Designing a minibinder against a Pseudoalteromonas TnsA endonuclease N-terminal domain protein

The binder covered a pair of strands on the target, together with the loop leading into them and part of a neighbouring helix. This surface offered both hydrophobic side chains and exposed backbone for hydrogen bonding. The target was a TnsA endonuclease N-terminal domain-containing protein from Pseudoalteromonas, possibly just one domain of it, and the binder was a helical miniprotein of 66 residues.

Target sequence: MVIIRRKLKHSRVKNLYKFASQKNKATCLVESSLEFDACFHFEYSREIKTFEAQPLVFGYEFNGKVCGYTPDFLITHHKKPQKLIEVKPFSKIANPEFRARFAQKQLVAKEQIGIELILVTDKQIRVYPTLDNLKLLHRYSGFRFLTELQLSIIQLLN

Starting binder: SIREKLKKAVEKAYKKGKITKETYDKLIKLLDDSDEENIVDEFFEMLNKLGFTLSESNALIFGIIQ

This is the structural model for those sequences.
Amino acid sequence: MVIIRRKLKHSRVKNLYKFASQKNKATCLVESSLEFDACFHFEYSREIKTFEAQPLVFGYEFNGKVCGYTPDFLITHHKKPQKLIEVKPFSKIANPEFRARFAQKQLVAKEQIGIELILVTDKQIRVYPTLDNLKLLHRYSGFRFLTELQLSIIQLLN
Amino acid sequence: SIREKLKKAVEKAYKKGKITKETYDKLIKLLDDSDEENIVDEFFEMLNKLGFTLSESNALIFGIIQ
Repeated sequence: MVIIRRKLKHSRVKNLYKFASQKNKATCLVESSLEFDACFHFEYSREIKTFEAQPLVFGYEFNGKVCGYTPDFLITHHKKPQKLIEVKPFSKIANPEFRARFAQKQLVAKEQIGIELILVTDKQIRVYPTLDNLKLLHRYSGFRFLTELQLSIIQLLN
Repeated sequence: SIREKLKKAVEKAYKKGKITKETYDKLIKLLDDSDEENIVDEFFEMLNKLGFTLSESNALIFGIIQ
């Protein structure tokens, strides 16, 4: 019925990823493994206060048509302006249509939303051994018994 | 969810008298009927059909922020 129509997409998005964030005091739901890997960087960055997946939507214009857009993340820093993040594999950013659309998204983000939109790729996210160390740090944070020294050492390796 | 965020924005705009009941009903029906994949594009397309400029559409979403 109406509830069933509202729940037609009740099935989970395939490969939905769940990141348990202590920083956000919430679970962050993301749609790709690259976005999931990005969460480790956000969680353990000393500059980042909070991060939110799919934080907002806004419209932009491309070739005379109004299109909608959902950034992948909103980053709130302790001492810097907020940033909106688009996460994209490096292999896909050379596409001319992508670049043209992204330029329009950046323009609207700056002029209408007031928040800078930046691009982050696997070149910044999948850096080793840093990413492996962040994943290890996250495992220990879940145990809640890491000493202050152990936490300090892990944070320095980032 | 994006669906719930859009519904909240539409409800607030109506409560503040920024849209008519007819516009409210059309937008809520759209949000209830749309797939998660298409909902954002269909929402902005509907606003455009209803006569909203891009700036007005974005302001509707972010009117709470101001």

All the structures and changes in binding described here came from computation, and none from experiment.

In the starting model, the binder's third helix laid Val40 and Phe44 across the strands, while its Asp41 hydrogen-bonded to the backbone of target Gly68. The fourth helix contributed Leu54, Asn58, Ile61 and Phe62, and the first reached the target loop with Ile2 and Lys5. Each candidate carried substitutions in the binder and was compared with the baseline, meaning the best design up to that point.

(1) K5L/N58S lowered predicted affinity. Binder Lys5 had formed a salt bridge with target Glu52 and hydrogen bonds to the backbone of target Gln54 and Pro55, whereas leucine only grazed that loop. Binder Asn58 had rested on target Phe58 and hydrogen-bonded to target Gln112 and the Gly59 backbone, but serine hardly reached Gln112. The binder also shifted on the surface. With polar contacts removed at both sites, the loss could not be assigned to either.

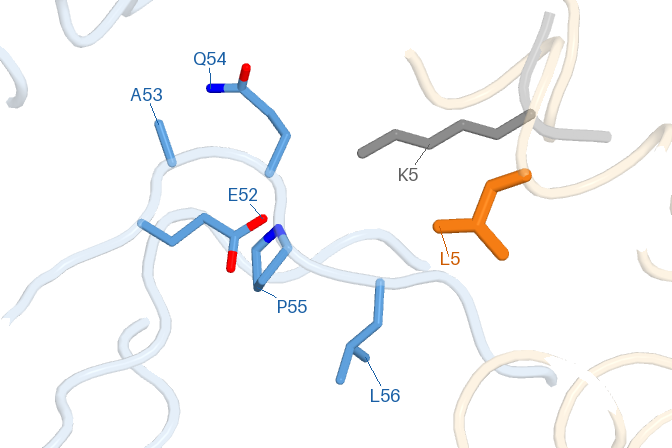
K5L, with the old side chain in gray, the new one in orange and target residues Glu52 to Leu56 in blue. In every panel, a dashed line is a polar contact in that particular model; the text goes by what most predictions agree on, which may be fewer bonds.

(2) D35H/F44W gave a predicted loss. Binder position 35, in a loop, made no lasting contact in either form. Binder Phe44 had lain over target Phe58, Gly59, Val66 and Gly68, where the glycines leave the strand backbone uncovered. Tryptophan reached target Val57 but left Gly68, and binder Asn58 and Ile61 lost packing, suggesting that the larger ring fitted this patch less well.

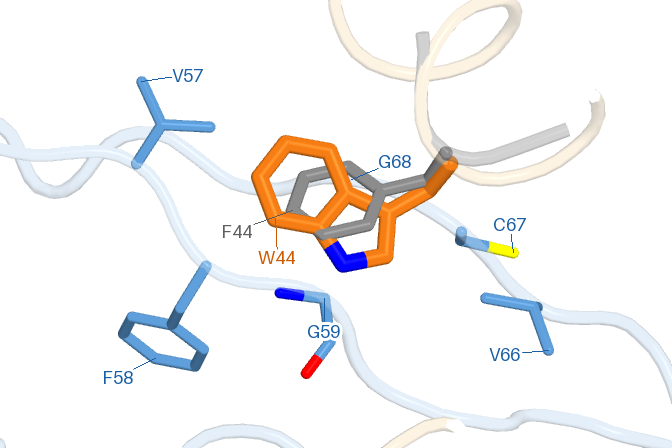
F44W among target Val57, Phe58, Gly59, Val66 and Gly68.

(3) The predicted effect of N58Y was strongly negative. The binder could no longer be placed reliably, so there were no new contacts to interpret. A bulky tyrosine probably could not reproduce the way the small asparagine amide linked the target's Gly59 backbone and Gln112.

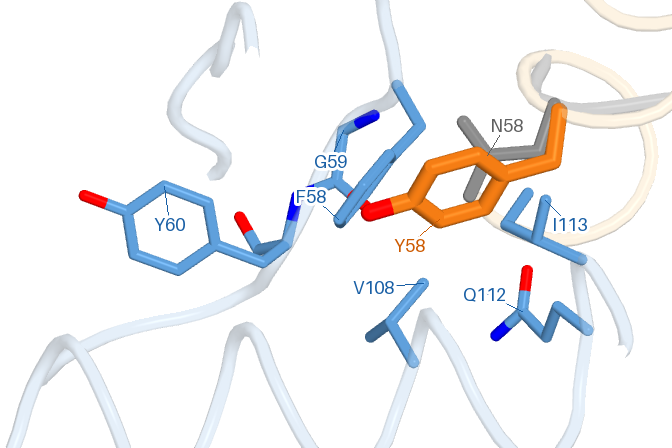
N58Y laid onto the earlier design's pose, near target Phe58, Gly59, Tyr60 and Gln112.

(4) D35T left predicted affinity essentially unchanged. Neither aspartate nor threonine at this binder loop position engaged the target consistently, and the starting design remained the baseline.

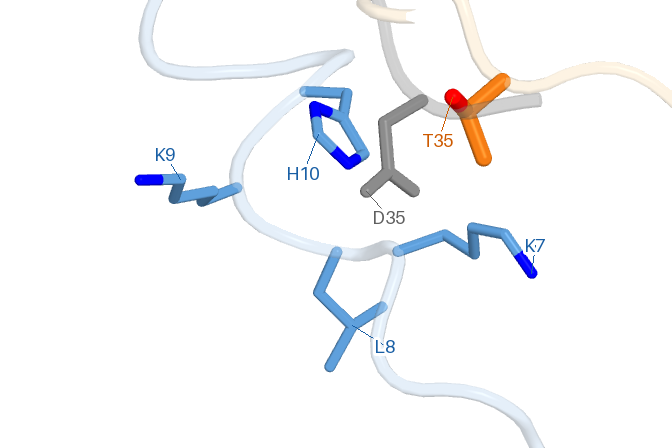
D35T with target Lys7, Leu8, Lys9 and His10.

(5) F44K produced a large predicted loss, and the model gave no trustworthy arrangement of the complex. A flexible, charged side chain had replaced the flat ring covering target Phe58, Gly59, Val66 and Gly68. Lysine would be costly to bury there and presumably could not supply the same packing.

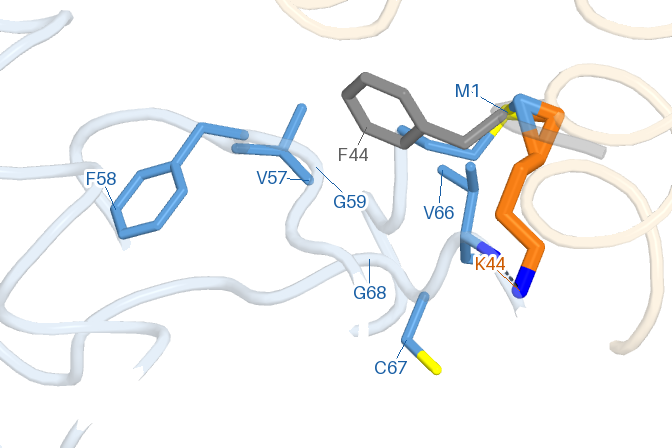
F44K beside target Phe58, Gly59, Val66 and Gly68.

(6) With I2P, predicted affinity was higher, and this candidate became the baseline. Binder Ile2 had leaned against target Val57, while proline only brushed target Val57 and Thr70. Binder Ile61 also loosened its contact with Val57, so the contacts did not explain the gain. Proline is often well tolerated at the start of a helix, which may be why it was acceptable here.

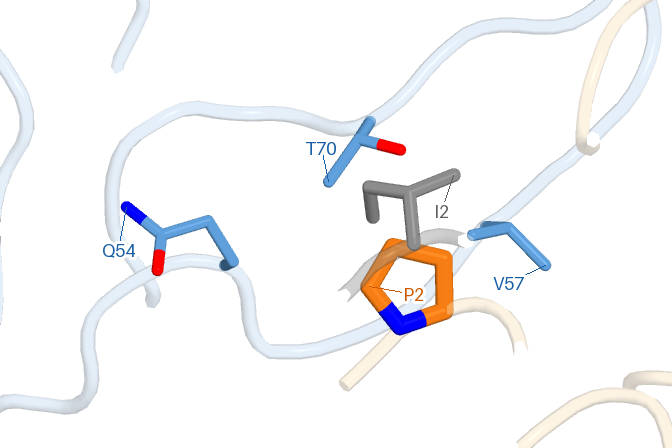
I2P near target Gln54, Val57 and Thr70.

(7) L54I/N58D made predicted affinity much lower, leaving the binder's placement uncertain. Binder Leu54 had sat against target Gly59 and Tyr60, and isoleucine branches closer to the backbone. At binder position 58, aspartate kept the shape of asparagine but added a charge and gave up the side chain's hydrogen-bond donor. Either substitution could have done the damage.

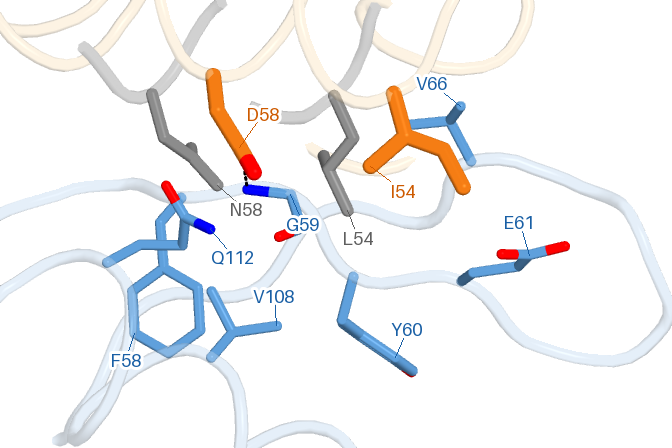
L54I/N58D with target Phe58, Gly59, Tyr60 and Gln112.

(8) For E37V/F44I the predicted effect was negative. Valine lost the marginal contact that binder Glu37 had made with target Lys14. Binder Ile44 still covered target Gly59 and Gly68 and added Val66 and Cys67, but no longer met target Phe58. Losing that aromatic pairing was a plausible cause, although the substitutions were not separated.

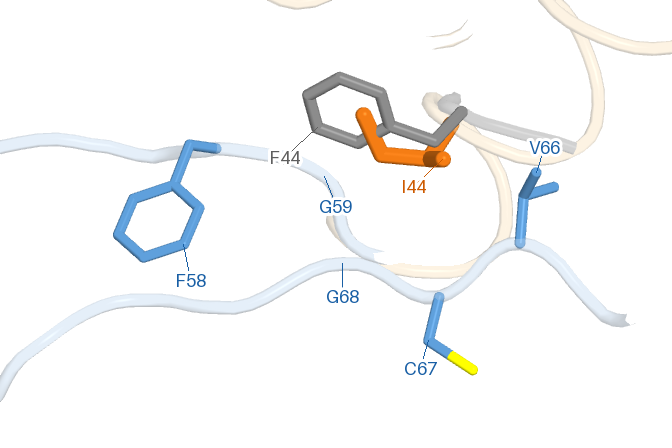
F44I among target Phe58, Gly59, Val66, Cys67 and Gly68.

(9) V40I/E42D resulted in a predicted loss. Binder Ile40 touched target Val57 and Gly68 just as valine had, and binder Asp42 gained a salt bridge to target Arg6. Further along the helix, however, binder Glu45 lost its salt bridge to target Lys65, and binder Asn48 came away from target Val66, which binder Phe44 now touched. The new contacts may not have made up for those lost.

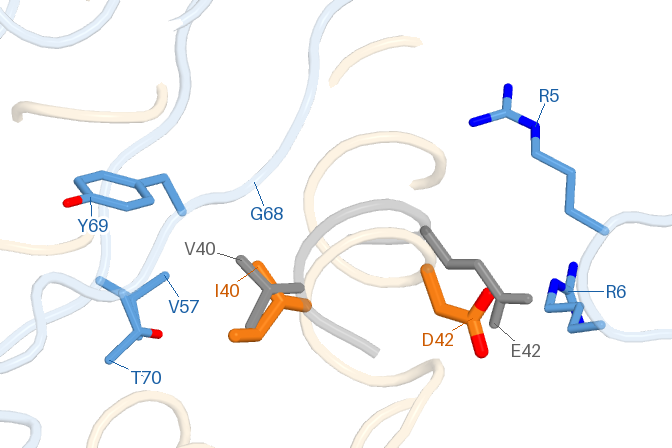
V40I/E42D with target Arg6, Val57, Gly68 and Tyr69.

(10) L54F lowered predicted affinity. The ring kept leucine's contact with target Tyr60 and spread to target Glu61, Val66, Val108 and Gln112, but left Gly59. Meanwhile the binder's Asp41, Glu45 and Asn48 lost their respective contacts with target Gly68, Lys65 and Val66. Extra bulk on the fourth helix seemed to come at the expense of how the third was seated.

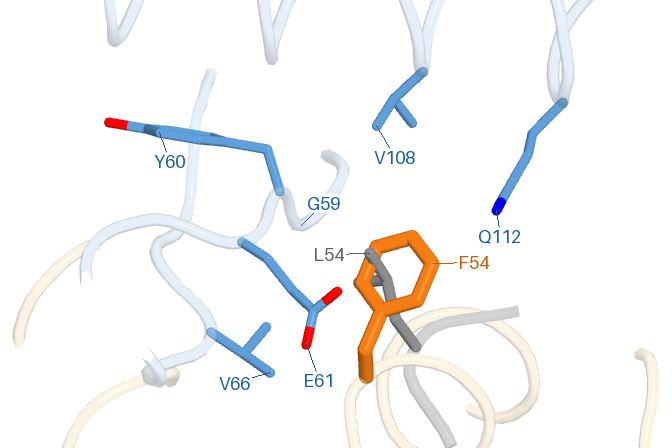
L54F among target Gly59, Tyr60, Glu61, Val66, Val108 and Gln112.

(11) I61V brought a predicted gain and joined I2P in the baseline. Binder Ile61 had been only in glancing contact with target Val57, whereas valine settled against it. Removing a single carbon kept the hydrophobic, branched character and perhaps allowed a closer fit.

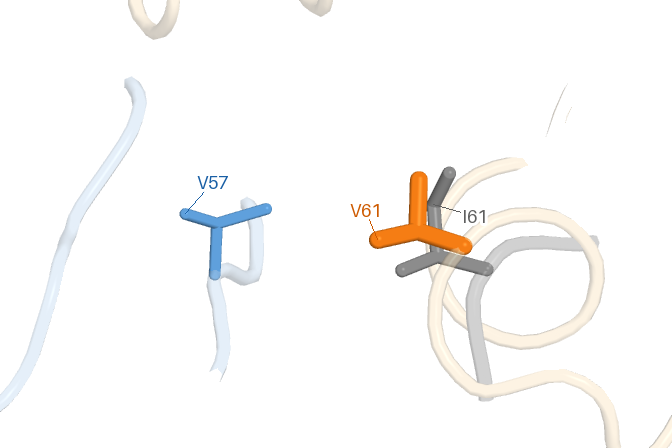
I61V beside target Val57.

(12) After V61Y/F62E, predicted affinity was far lower. Binder Tyr61 kept contact with target Val57 and extended to Leu56. Binder Phe62, however, had covered target Leu56 and Ile113, and glutamate found no stable partner. Putting a charge opposite those hydrophobic residues was the likelier problem, though the tyrosine's bulk may have contributed.

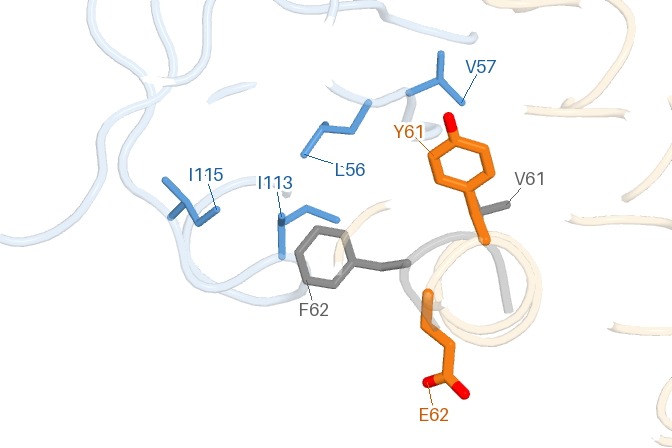
V61Y/F62E with target Leu56, Val57, Ile113 and Ile115.

(13) E37Y had no appreciable predicted effect and was not kept. Binder Glu37 had no persistent contact in this baseline, while tyrosine lay against target Arg12 and Lys14. Contact with such flexible side chains at the rim of the site was apparently worth little.

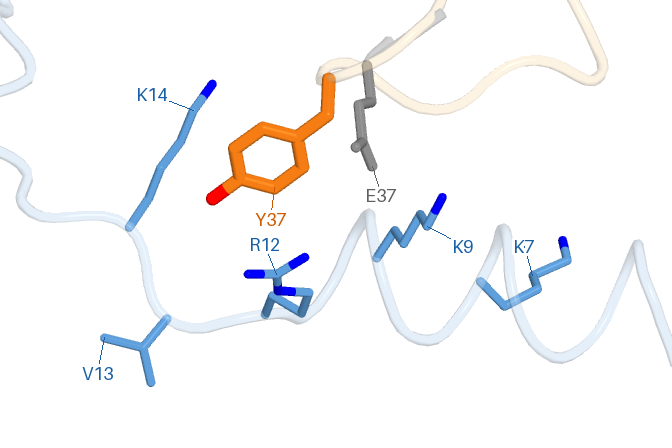
E37Y near target Arg12, Val13 and Lys14.

(14) F44Y/N58L led to a large predicted loss, with no dependable model of the bound state. Leucine could not make the hydrogen bonds of binder Asn58 to target Gly59 and Gln112, and tyrosine added a hydroxyl to the ring lying over the target strands. This candidate could not show how the cost was divided.

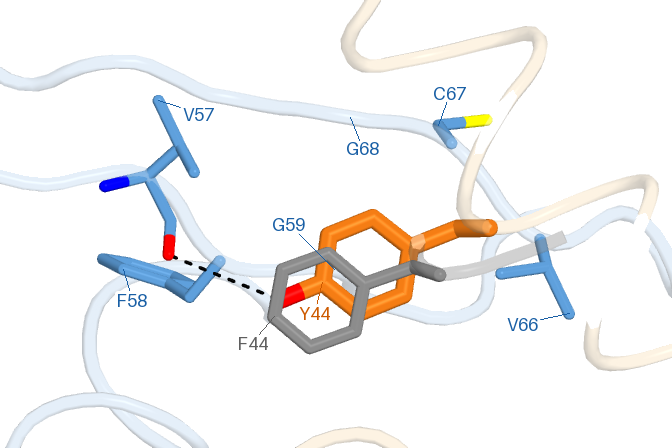
F44Y with target Val57, Phe58, Gly59, Val66 and Gly68.

(15) P2I, a return to the starting residue, left predicted affinity about level, so proline stayed. Isoleucine regained its contact with target Val57, and binder Ile65 took over from Phe62 against target Leu56. The earlier advantage of proline was thus not evident with binder Val61 present, suggesting that it depended on the surrounding sequence.

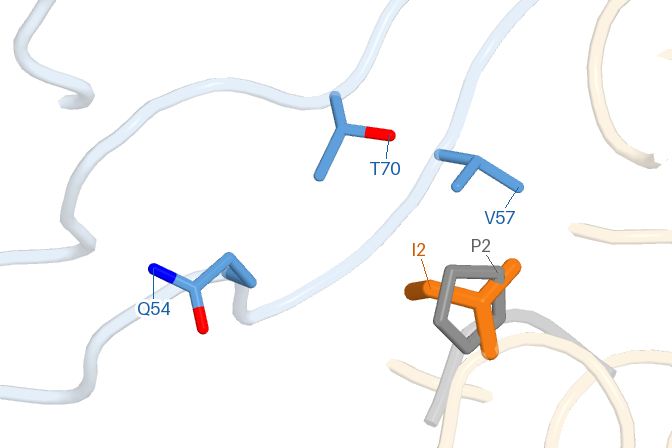
P2I near target Gln54, Val57 and Thr70.

(16) D35S/F44Y had a strongly negative predicted effect. Binder Tyr44 gained a hydrogen bond to the backbone of target Gly59 and contact with target Val66, but lost Gly68. Binder position 35 again had no steady partner and had already tolerated threonine, so tyrosine was the probable cause. Even a hydrogen-bonded hydroxyl may have displaced the ring from its preferred seat.

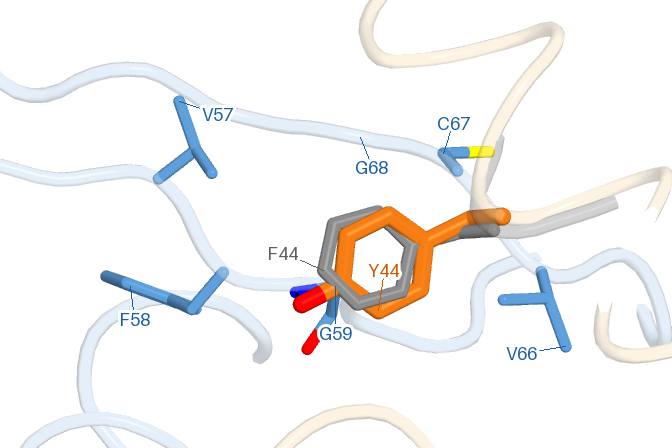
F44Y among target Phe58, Gly59, Val66, Cys67 and Gly68.

(17) E42Q/V61A gave neither a predicted gain nor a loss, and the baseline stood. Binder position 42 stayed out of regular contact, and alanine only skimmed target Val57, against which binder Val61 had rested. Position 61 therefore seemed to tolerate a small side chain even without close packing.

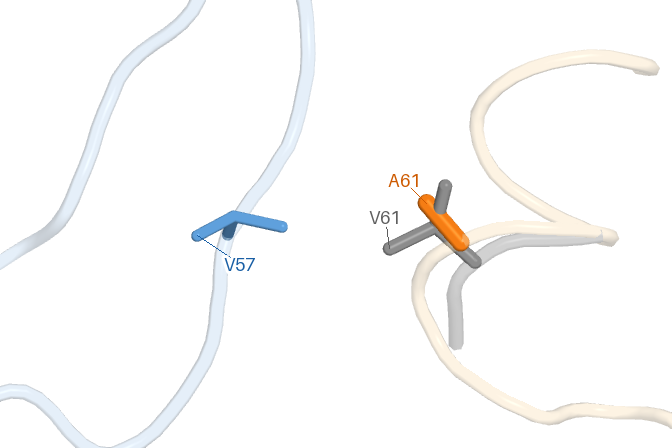
V61A beside target Val57.

(18) K5I/S55K raised predicted affinity, and both substitutions entered the baseline. Binder position 5 exchanged its salt bridge with target Glu52 and its contact with Pro55 for hydrophobic packing against target Leu56 and Val57. Binder Phe44 also reached Val57, while binder Lys55, like the serine before it, only grazed target Gln112. The contacts pointed to isoleucine as the source of the gain. Leucine in the first candidate had not packed this way, but it had come with N58S in a different background.

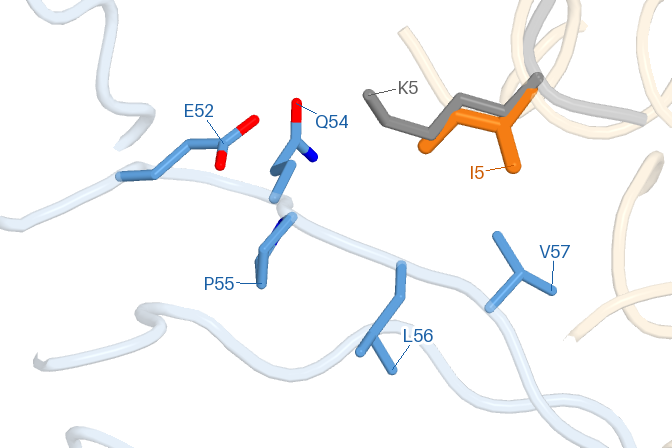
K5I with target Glu52, Pro55, Leu56 and Val57.

(19) With K55T the predicted effect was neutral, and lysine was retained. Both side chains made only faint contact with target Gln112, although binder Asn58 lost its packing against target Phe58. Lysine itself thus appeared dispensable, which supported a role for K5I in the preceding gain without proving it.

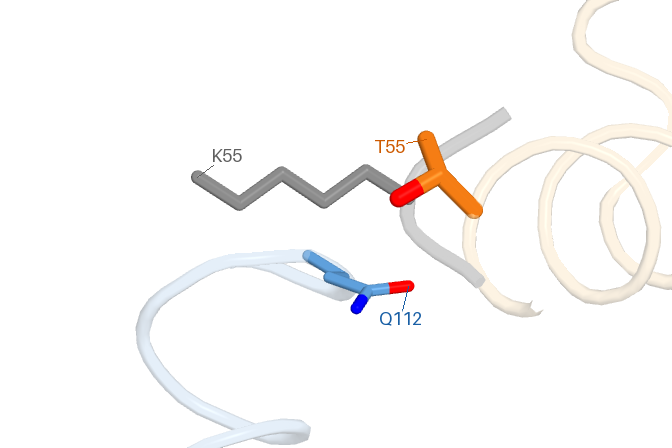
K55T beside target Gln112.

The best design was candidate 18, which carried I2P/K5I/S55K/I61V relative to the start. Its predicted affinity was far higher than that of the starting binder, and its interface was modelled with confidence.

Final binder: SPREILKKAVEKAYKKGKITKETYDKLIKLLDDSDEENIVDEFFEMLNKLGFTLKESNALVFGIIQ

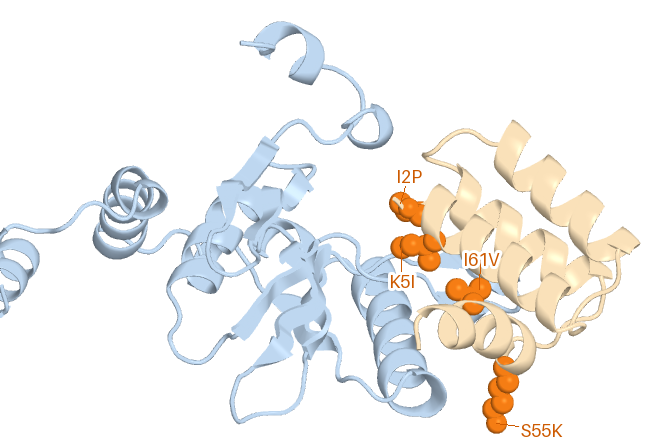
The final complex, with the target in pale blue, the binder in pale orange and the side chains that differ from the start as orange spheres.

The predictions favored a binder built around Phe44 and Asn58. Position 44 was best as a plain aromatic ring over target Phe58 and the glycines at 59 and 68, and every candidate with lysine, isoleucine, tryptophan or tyrosine there had lower predicted affinity. Position 58 was best as a small, neutral amide bonded to target Gln112 and the Gly59 backbone. Candidates with serine, aspartate, leucine or tyrosine there all fared worse, though most replacements at both positions came with a second substitution.

Around this centre, the predictions favored hydrophobic cover for target Leu56, Val57, Tyr60 and Ile113. The binder supplied it with Ile5, Val40, Leu54, a small residue such as Val61, and Phe62, assisted by Leu6 and Ile65. Its Asp41 hydrogen bond to target Gly68 and its Glu45 salt bridge to target Lys65 also appeared worth preserving, whereas binder positions 35, 37 and 55 tolerated the single substitutions tried. The models argued against charge on the hydrophobic patches, against extra bulk at binder positions 44, 54 and 58, and against new contacts gained at the cost of existing ones along the target strands.